Interviewer: The target is a DUF2384 domain-containing protein from Rhodococcus.

Its sequence is: MTESANSYSDIVSFKEELHQMFSWVSDTEAANLLYPNHSDAELRLESLRGEGALIRLPRGLNWEYPRFQFDLAAGAVIPIAAHANVDLKAETDPWGALAWWETPIRIAGAQTPLELLARGQLTTRLVDNLTAMRRQAM

The starting minibinder is: SMTIRERLERVKRIAKFIKEEIEKMPDSSSPKKREYIKEVKEYIEKFKKLVEKGADYDEIKNVAVQVLHLFELIMAE

A model of the two together, with the target as the first chain:
Amino acid sequence: MTESANSYSDIVSFKEELHQMFSWVSDTEAANLLYPNHSDAELRLESLRGEGALIRLPRGLNWEYPRFQFDLAAGAVIPIAAHANVDLKAETDPWGALAWWETPIRIAGAQTPLELLARGQLTTRLVDNLTAMRRQAM
Amino acid sequence: SMTIRERLERVKRIAKFIKEEIEKMPDSSSPKKREYIKEVKEYIEKFKKLVEKGADYDEIKNVAVQVLHLFELIMAE
């Protein structure tokens, strides 16, 4: 077994670790949540994703979406999550966006953006400050 | 399942592999690819500094994700 094959195996297992840190819905579930009475729900979902508001990743032959992005009761994308995902370029960098959501924030007592979102404490101002810091570190 | 030490060693192997692959690359005429190469080198340095100072795994992991993502962009160009 070559070093390259071992490194490839490491990459696959690392991506699986990251995937396991989130809950997911299928593309059909997401489309039905957002567009429940539309025969073209999946086309509408793809259009919305193309605008950068949603993270999605491939899973086998299908797509799946992190569940945290949705307000299940309202049947809608959570606005602050959409705002953050656009700033993160989630349509072209879904893994980087996902990692940002799980990165502890020093100035917020090591809470992650995902934890702040769940507590209703993630604001547009905080997102803008954090994404500006990410660009500077790049 | 994997211990934190084992997870740390895995991302160290991934970062080392990517560093070596980047070092083998010839100069590119693509401005986008050159930008990604510059960025991945910066994130590899950040990774190394975090490891050296004993940062927790979660912080190191998130930098490793950025390294891996940039590498994949480079390979696609």
């Amino acid at each position: 077994m070559t070093e390259s094959a071992n490194s490839y195996s490491d990459i696959v297992s690392f991506k699986e670790e990251l995937h396991q840190m989130f809950s997911w819905v299928s593309d059909t579930e997401a489309a039905n949540l957002l567009y429940p009475n539309h025969s073209d729900a999946e086309l509408r979902l793809e259009s919305l994703r193309g605008e950068g508001a949603l993270i999605r990743l491939p899973r086998g032959l299908n797509w799946e979406y992190p569940r945290f992005q949705f307000d299940l009761a309202a049947g809608a994308v959570i606005p602050i999550a959409a705002h953050a995902n656009v700033d993160l370029k989630a349509e072209t960098d879904p893994w980087g966006a996902l990692a940002w959501w799980e990165t502890p924030i020093r100035i917020a007592g090591a809470q992650t953006p995902l934890e702040l979102l769940a507590r209703g404490q993630l604001t547009t101002r905080l997102v803008d400050n954090l994404t500006a810091m990410r660009r500077q570190a790049m | 399942s994997m211990t934190i030490r084992e997870r740390l060693e895995r991302v160290k192997r991934i970062a080392k592999f990517i560093k070596e692959e980047i070092e083998k690359m010839p100069d590119s005429s693509s401005p986008k690819k050159r930008e990604y190469i510059k960025e991945v080198k910066e994130y590899i340095e950040k990774f190394k500094k975090l490891v050296e100072k004993g940062a927790d795994y979660d912080e190191i992991k998130n930098v490793a994700v950025q390294v891996l993502h940039l590498f994949e962009l480079i390979m696609a160009e």

Designer: All structures and binding effects here come from computation rather than measurement.

Interviewer: What does K61E do to the binder?

Designer: Predicted binding is weaker. Glutamate still lies against target F14 and L18, but binder Y57 loses its hydrogen bond to target E17. A negative charge may be unwelcome near that acidic residue.

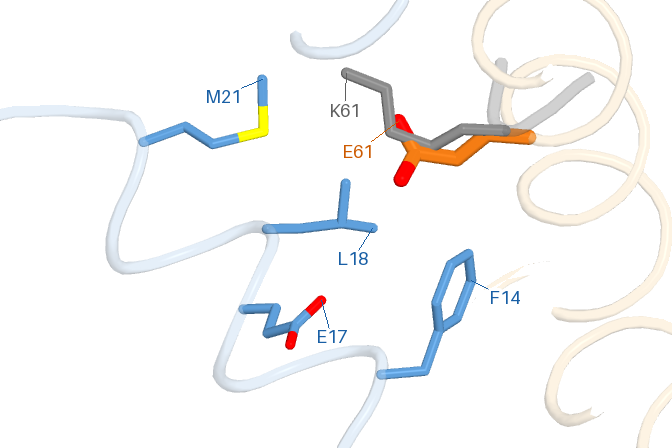
K61E near target F14, E17, L18 and M21, with the old side chain gray, the new one orange and target residues blue. Each close-up shows one of several predicted models, with close polar atoms joined by dashes; the description keeps to bonds found in a majority of the models.

Interviewer: What about R10H with R13F?

Designer: That variant is expected to be a much weaker binder, with no reliable placement on the target. In the template, R10 hydrogen-bonds to target S13 and pairs with E17, while R13 pairs with target D10. Both positive charges go at once, so neither change can be singled out.

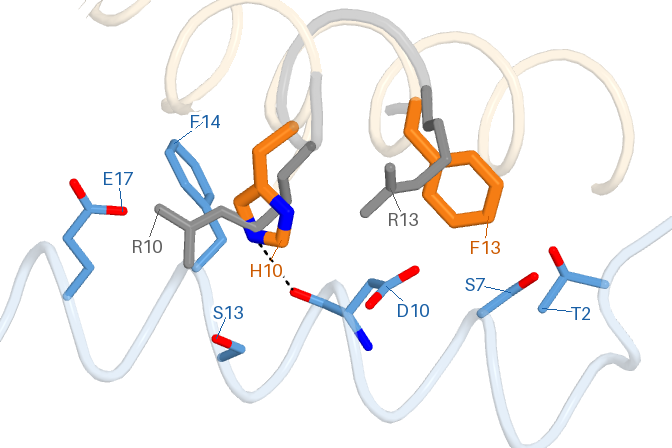
R10H and R13F near target D10, S13, F14 and E17.

Interviewer: And Y43W, in the binder's second helix?

Designer: Predicted binding is about the same. Tyrosine rests on target M138, while tryptophan finds no lasting partner, suggesting that this contact matters little.

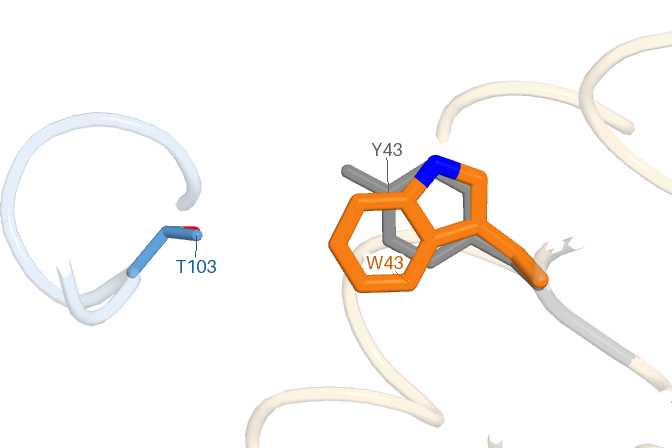
Y43W near target T103, with the old binder laid onto the new pose.

Interviewer: How does R7S with L68F fare?

Designer: It is predicted to bind far more weakly, and its position is uncertain. R7 has a salt bridge to target E17, and L68 fits against target I11, F14 and K15. A bulky ring could crowd that spot, but the pair leaves the cause open.

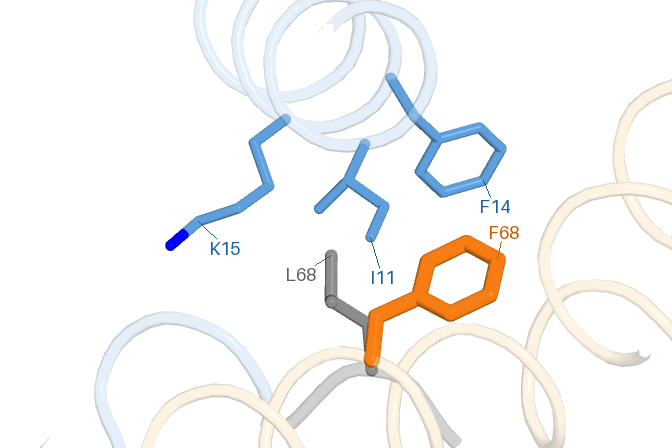
L68F beside target I11, F14 and K15.

Interviewer: What happens with V11I?

Designer: Expected binding hardly moves. Both side chains touch target F14 from the first helix, and the extra carbon brings no new partner.

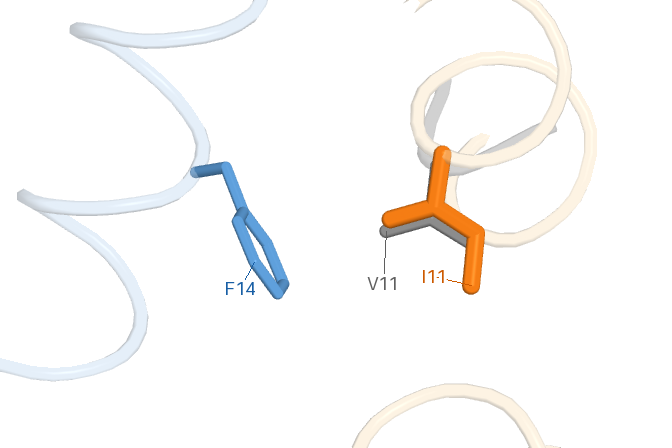
V11I beside target F14.

Interviewer: And V65A, in the third helix?

Designer: Predicted binding is stronger. Alanine keeps valine's contacts with target F14, L18 and W95, gives up A99, and the binder shifts. Binder N62 now reaches target A99, while Q66 meets target W95 and hydrogen-bonds to D93 as binder H69 loses that bond. The smaller side chain may let the helix settle better. This becomes the template.

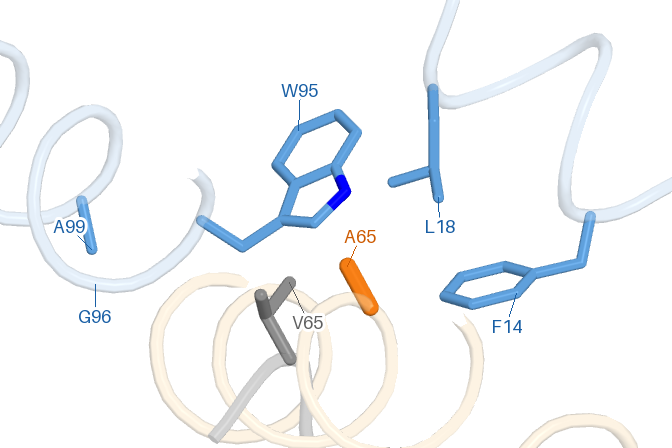
V65A among target F14, L18, W95, G96 and A99.

Interviewer: What comes of K61R with H69L?

Designer: The pair is predicted to bind more tightly, and both are kept. Arginine retains lysine's contacts with target F14, L18 and M21 and adds a salt bridge to E102. Leucine, like histidine, lies against target P94 and W95, but exchanges L57 for P58. Binder Q66 loses its bond to target D93. Either the added charge pairing or the greasier side chain could explain the gain.

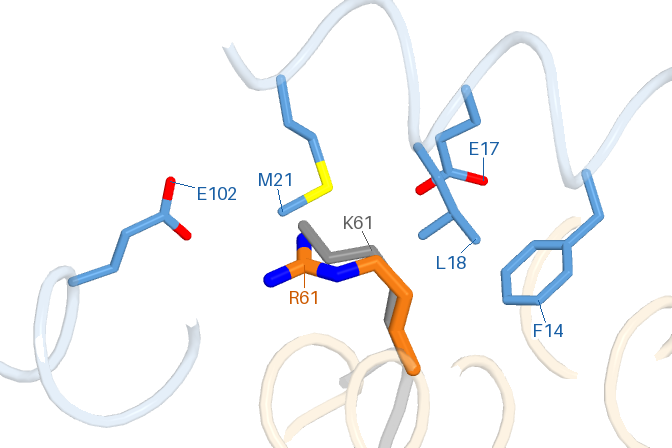
K61R near target F14, E17, L18, M21 and E102.

Interviewer: What does R7Y do?

Designer: Predicted binding is far weaker, and no dependable pose emerges. Tyrosine cannot form arginine's salt bridge to target E17, and its rigid ring may fit poorly there.

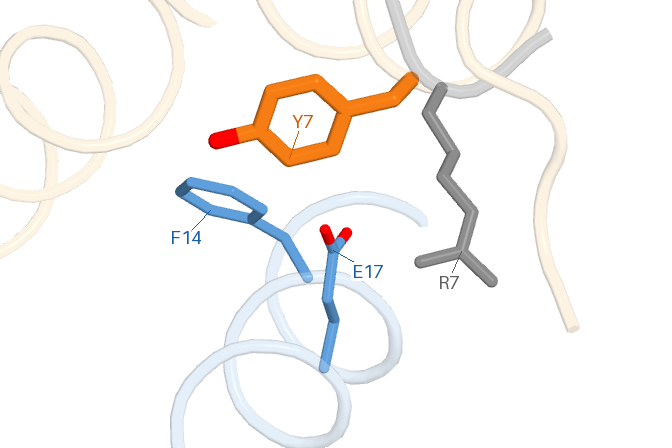
R7Y near target F14 and E17, with the variant laid onto the earlier design's pose.

Interviewer: How about R61M with L69K?

Designer: This is expected to be a much weaker binder, again without a trustworthy placement. Methionine gives up the charge that pairs with target E102, and lysine puts a charge where leucine meets target P58, P94 and W95. Either could be responsible.

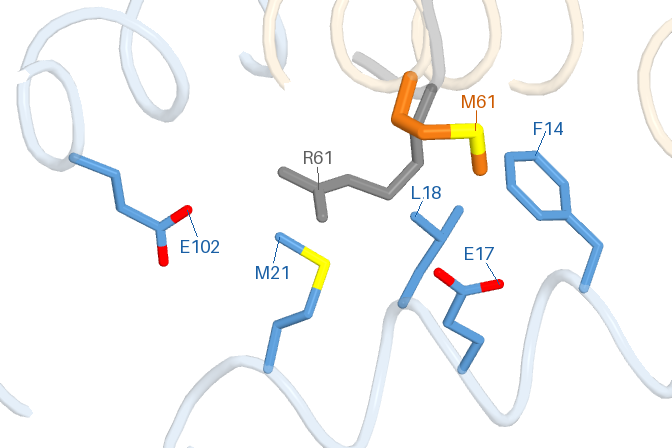
R61M near target F14, E17, L18, M21 and E102, with the variant laid onto the earlier design's pose.

Interviewer: And R7S by itself?

Designer: Predicted binding is essentially unchanged. Serine only grazes target E17, so this salt bridge seems dispensable, and tyrosine's problem is more likely its bulk. It also casts suspicion on L68F in the earlier pair, although that variant has a different template.

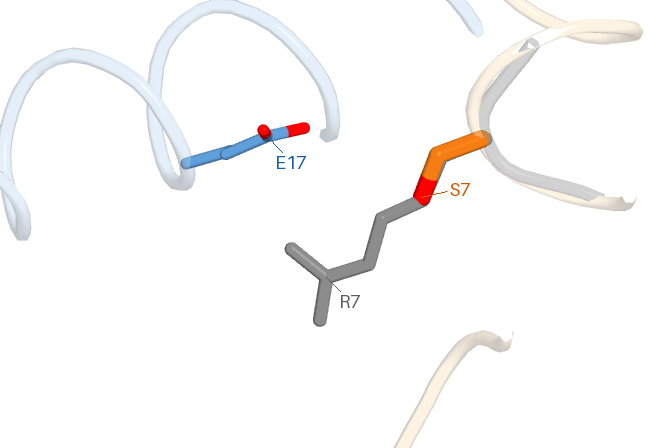
R7S beside target E17.

Interviewer: What is the effect of I14L with E72G?

Designer: The variant is predicted to bind more weakly. Leucine holds target I11 and F14 but loses D10, while glycine removes the salt bridge to target K15 and may loosen the helix. Binder Y43, R61 and Q66 also lose polar links to target D93, E102 and W95, respectively. The two changes cannot be separated.

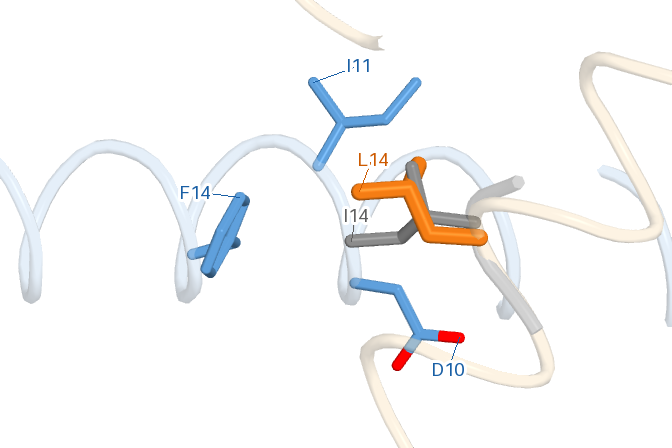
I14L beside target D10, I11 and F14.

Interviewer: And N62E with L69N?

Designer: Predicted binding is much stronger, making this the template. At 62, glutamate keeps target A99 and adds W100 and a salt bridge to R134. At 69, asparagine trades leucine's nonpolar contacts with target P58 and P94 for hydrogen bonds to the backbone of T92 and W95, and lies against D93 and W95. Some contacts go, including binder R61's salt bridge to target E102. Both new side chains appear well matched to polar partners, so the credit stays with the pair.

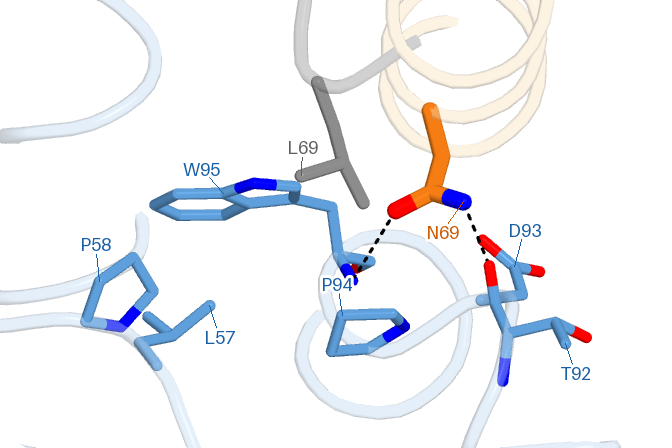
L69N near target L57, P58, T92, D93, P94 and W95.

Interviewer: What about R10M with D58A?

Designer: Expected binding stays about level. Methionine still covers target D10, S13 and F14, without arginine's hydrogen bonds to S13 or salt bridge to E17. Alanine touches target P104 as aspartate does.

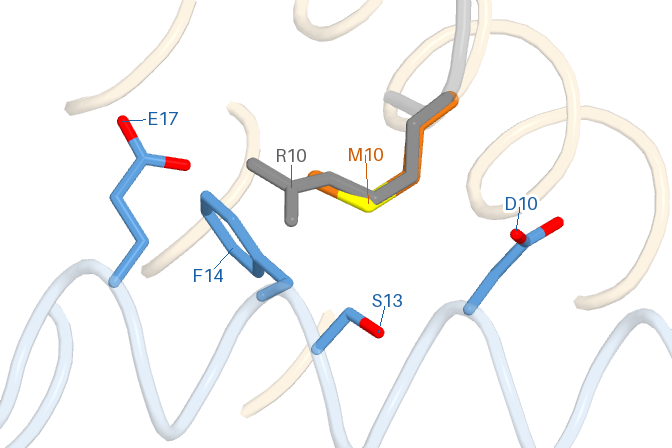
R10M against target D10, S13, F14 and E17.

Interviewer: How does E20Y turn out?

Designer: There is little difference in predicted binding. It removes a negative charge near target E3, but tyrosine makes no stable contact. That repulsion is probably minor.

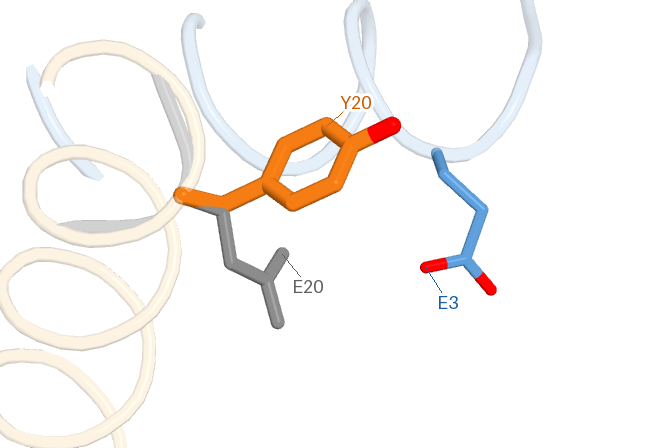
E20Y near target E3.

Interviewer: And K49R with Q66R?

Designer: The variant is predicted to bind about as tightly as the template. R49 gains a hydrogen bond to the backbone of target A137. R66 forms a salt bridge with target D93, which glutamine only brushes, but also lies against positively charged target R134. Attraction and repulsion may cancel.

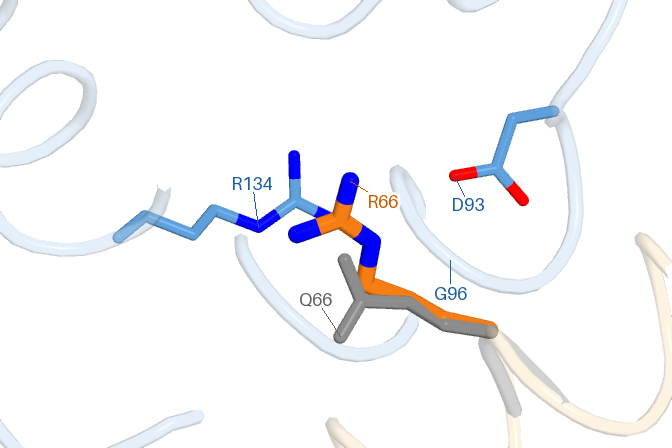
Q66R near target D93, G96 and R134.

Interviewer: What does R10M do alone?

Designer: Predicted binding holds steady. The polar links to target S13 and E17 disappear while the packing remains, so a long side chain seems sufficient on this template. Loss of those links may therefore not explain the earlier R10H and R13F result.

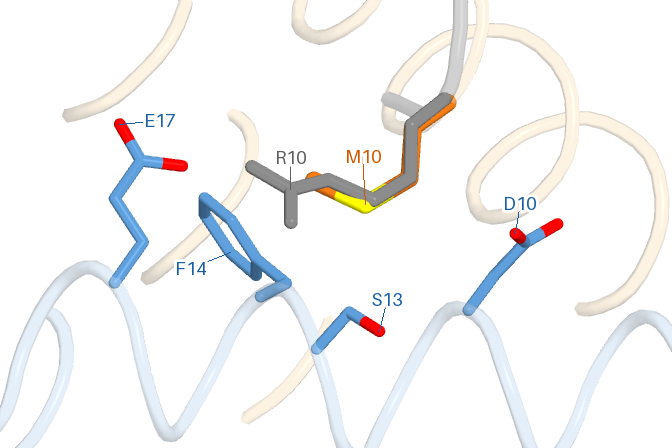
R10M on its own beside target D10, S13, F14 and E17.

Interviewer: And E59K with A64N?

Designer: It is expected to be neither a stronger nor a weaker binder. Lysine loses glutamate's salt bridge to target R106 and only skims T103, while asparagine keeps alanine's contact with target F14. The contacts do not show why the charge reversal is tolerated.

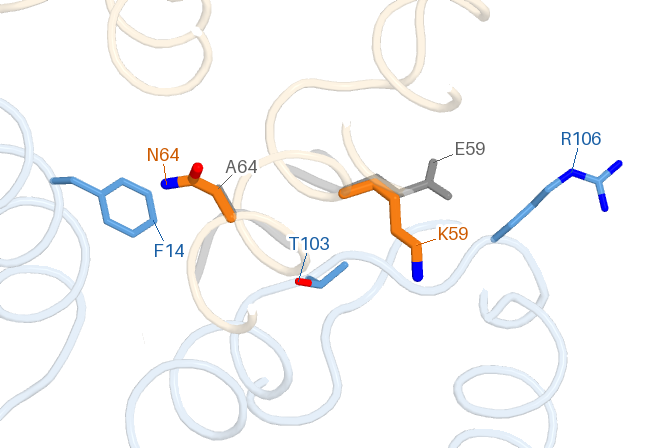
E59K and A64N near target F14, T103 and R106.

Interviewer: Which design is best overall?

Designer: The template carrying K61R, N62E, V65A and H69N, the last by way of leucine. It is predicted to bind far more tightly than the starting design, with a confidently modelled interface.

Its sequence is: SMTIRERLERVKRIAKFIKEEIEKMPDSSSPKKREYIKEVKEYIEKFKKLVEKGADYDEIREVAAQVLNLFELIMAE

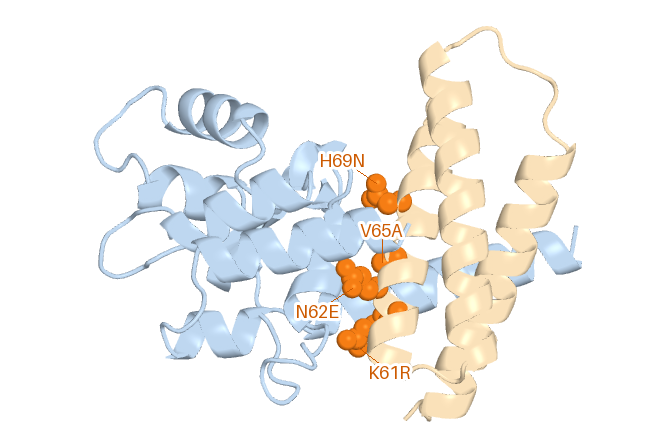
The final complex, with the target pale blue, the binder pale orange and side chains that differ from the start as orange spheres.

Interviewer: What does this target want from a binder?

Designer: The predictions favor nonpolar packing around target F14 from binder positions 11, 14, 65 and 68, with a small side chain at 65, beside target W95. They favor a long, positive residue at 61, where the final arginine lies along target F14, L18 and M21, pairs with E17 and hydrogen-bonds to the backbone of E102. Glutamate at 62, facing target R134, and asparagine at 69, reaching the backbone of target T92 and W95, are favored together.

Avoid glutamate at 61 and tyrosine at 7. Phenylalanine at 13 or 68, histidine at 10, leucine at 14, methionine at 61, lysine at 69 and glycine at 72 are suspect, though each appears only in a pair. Salt bridges from binder positions 7, 10 and 59 each seem optional, and extra contacts alone do not guarantee stronger predicted binding.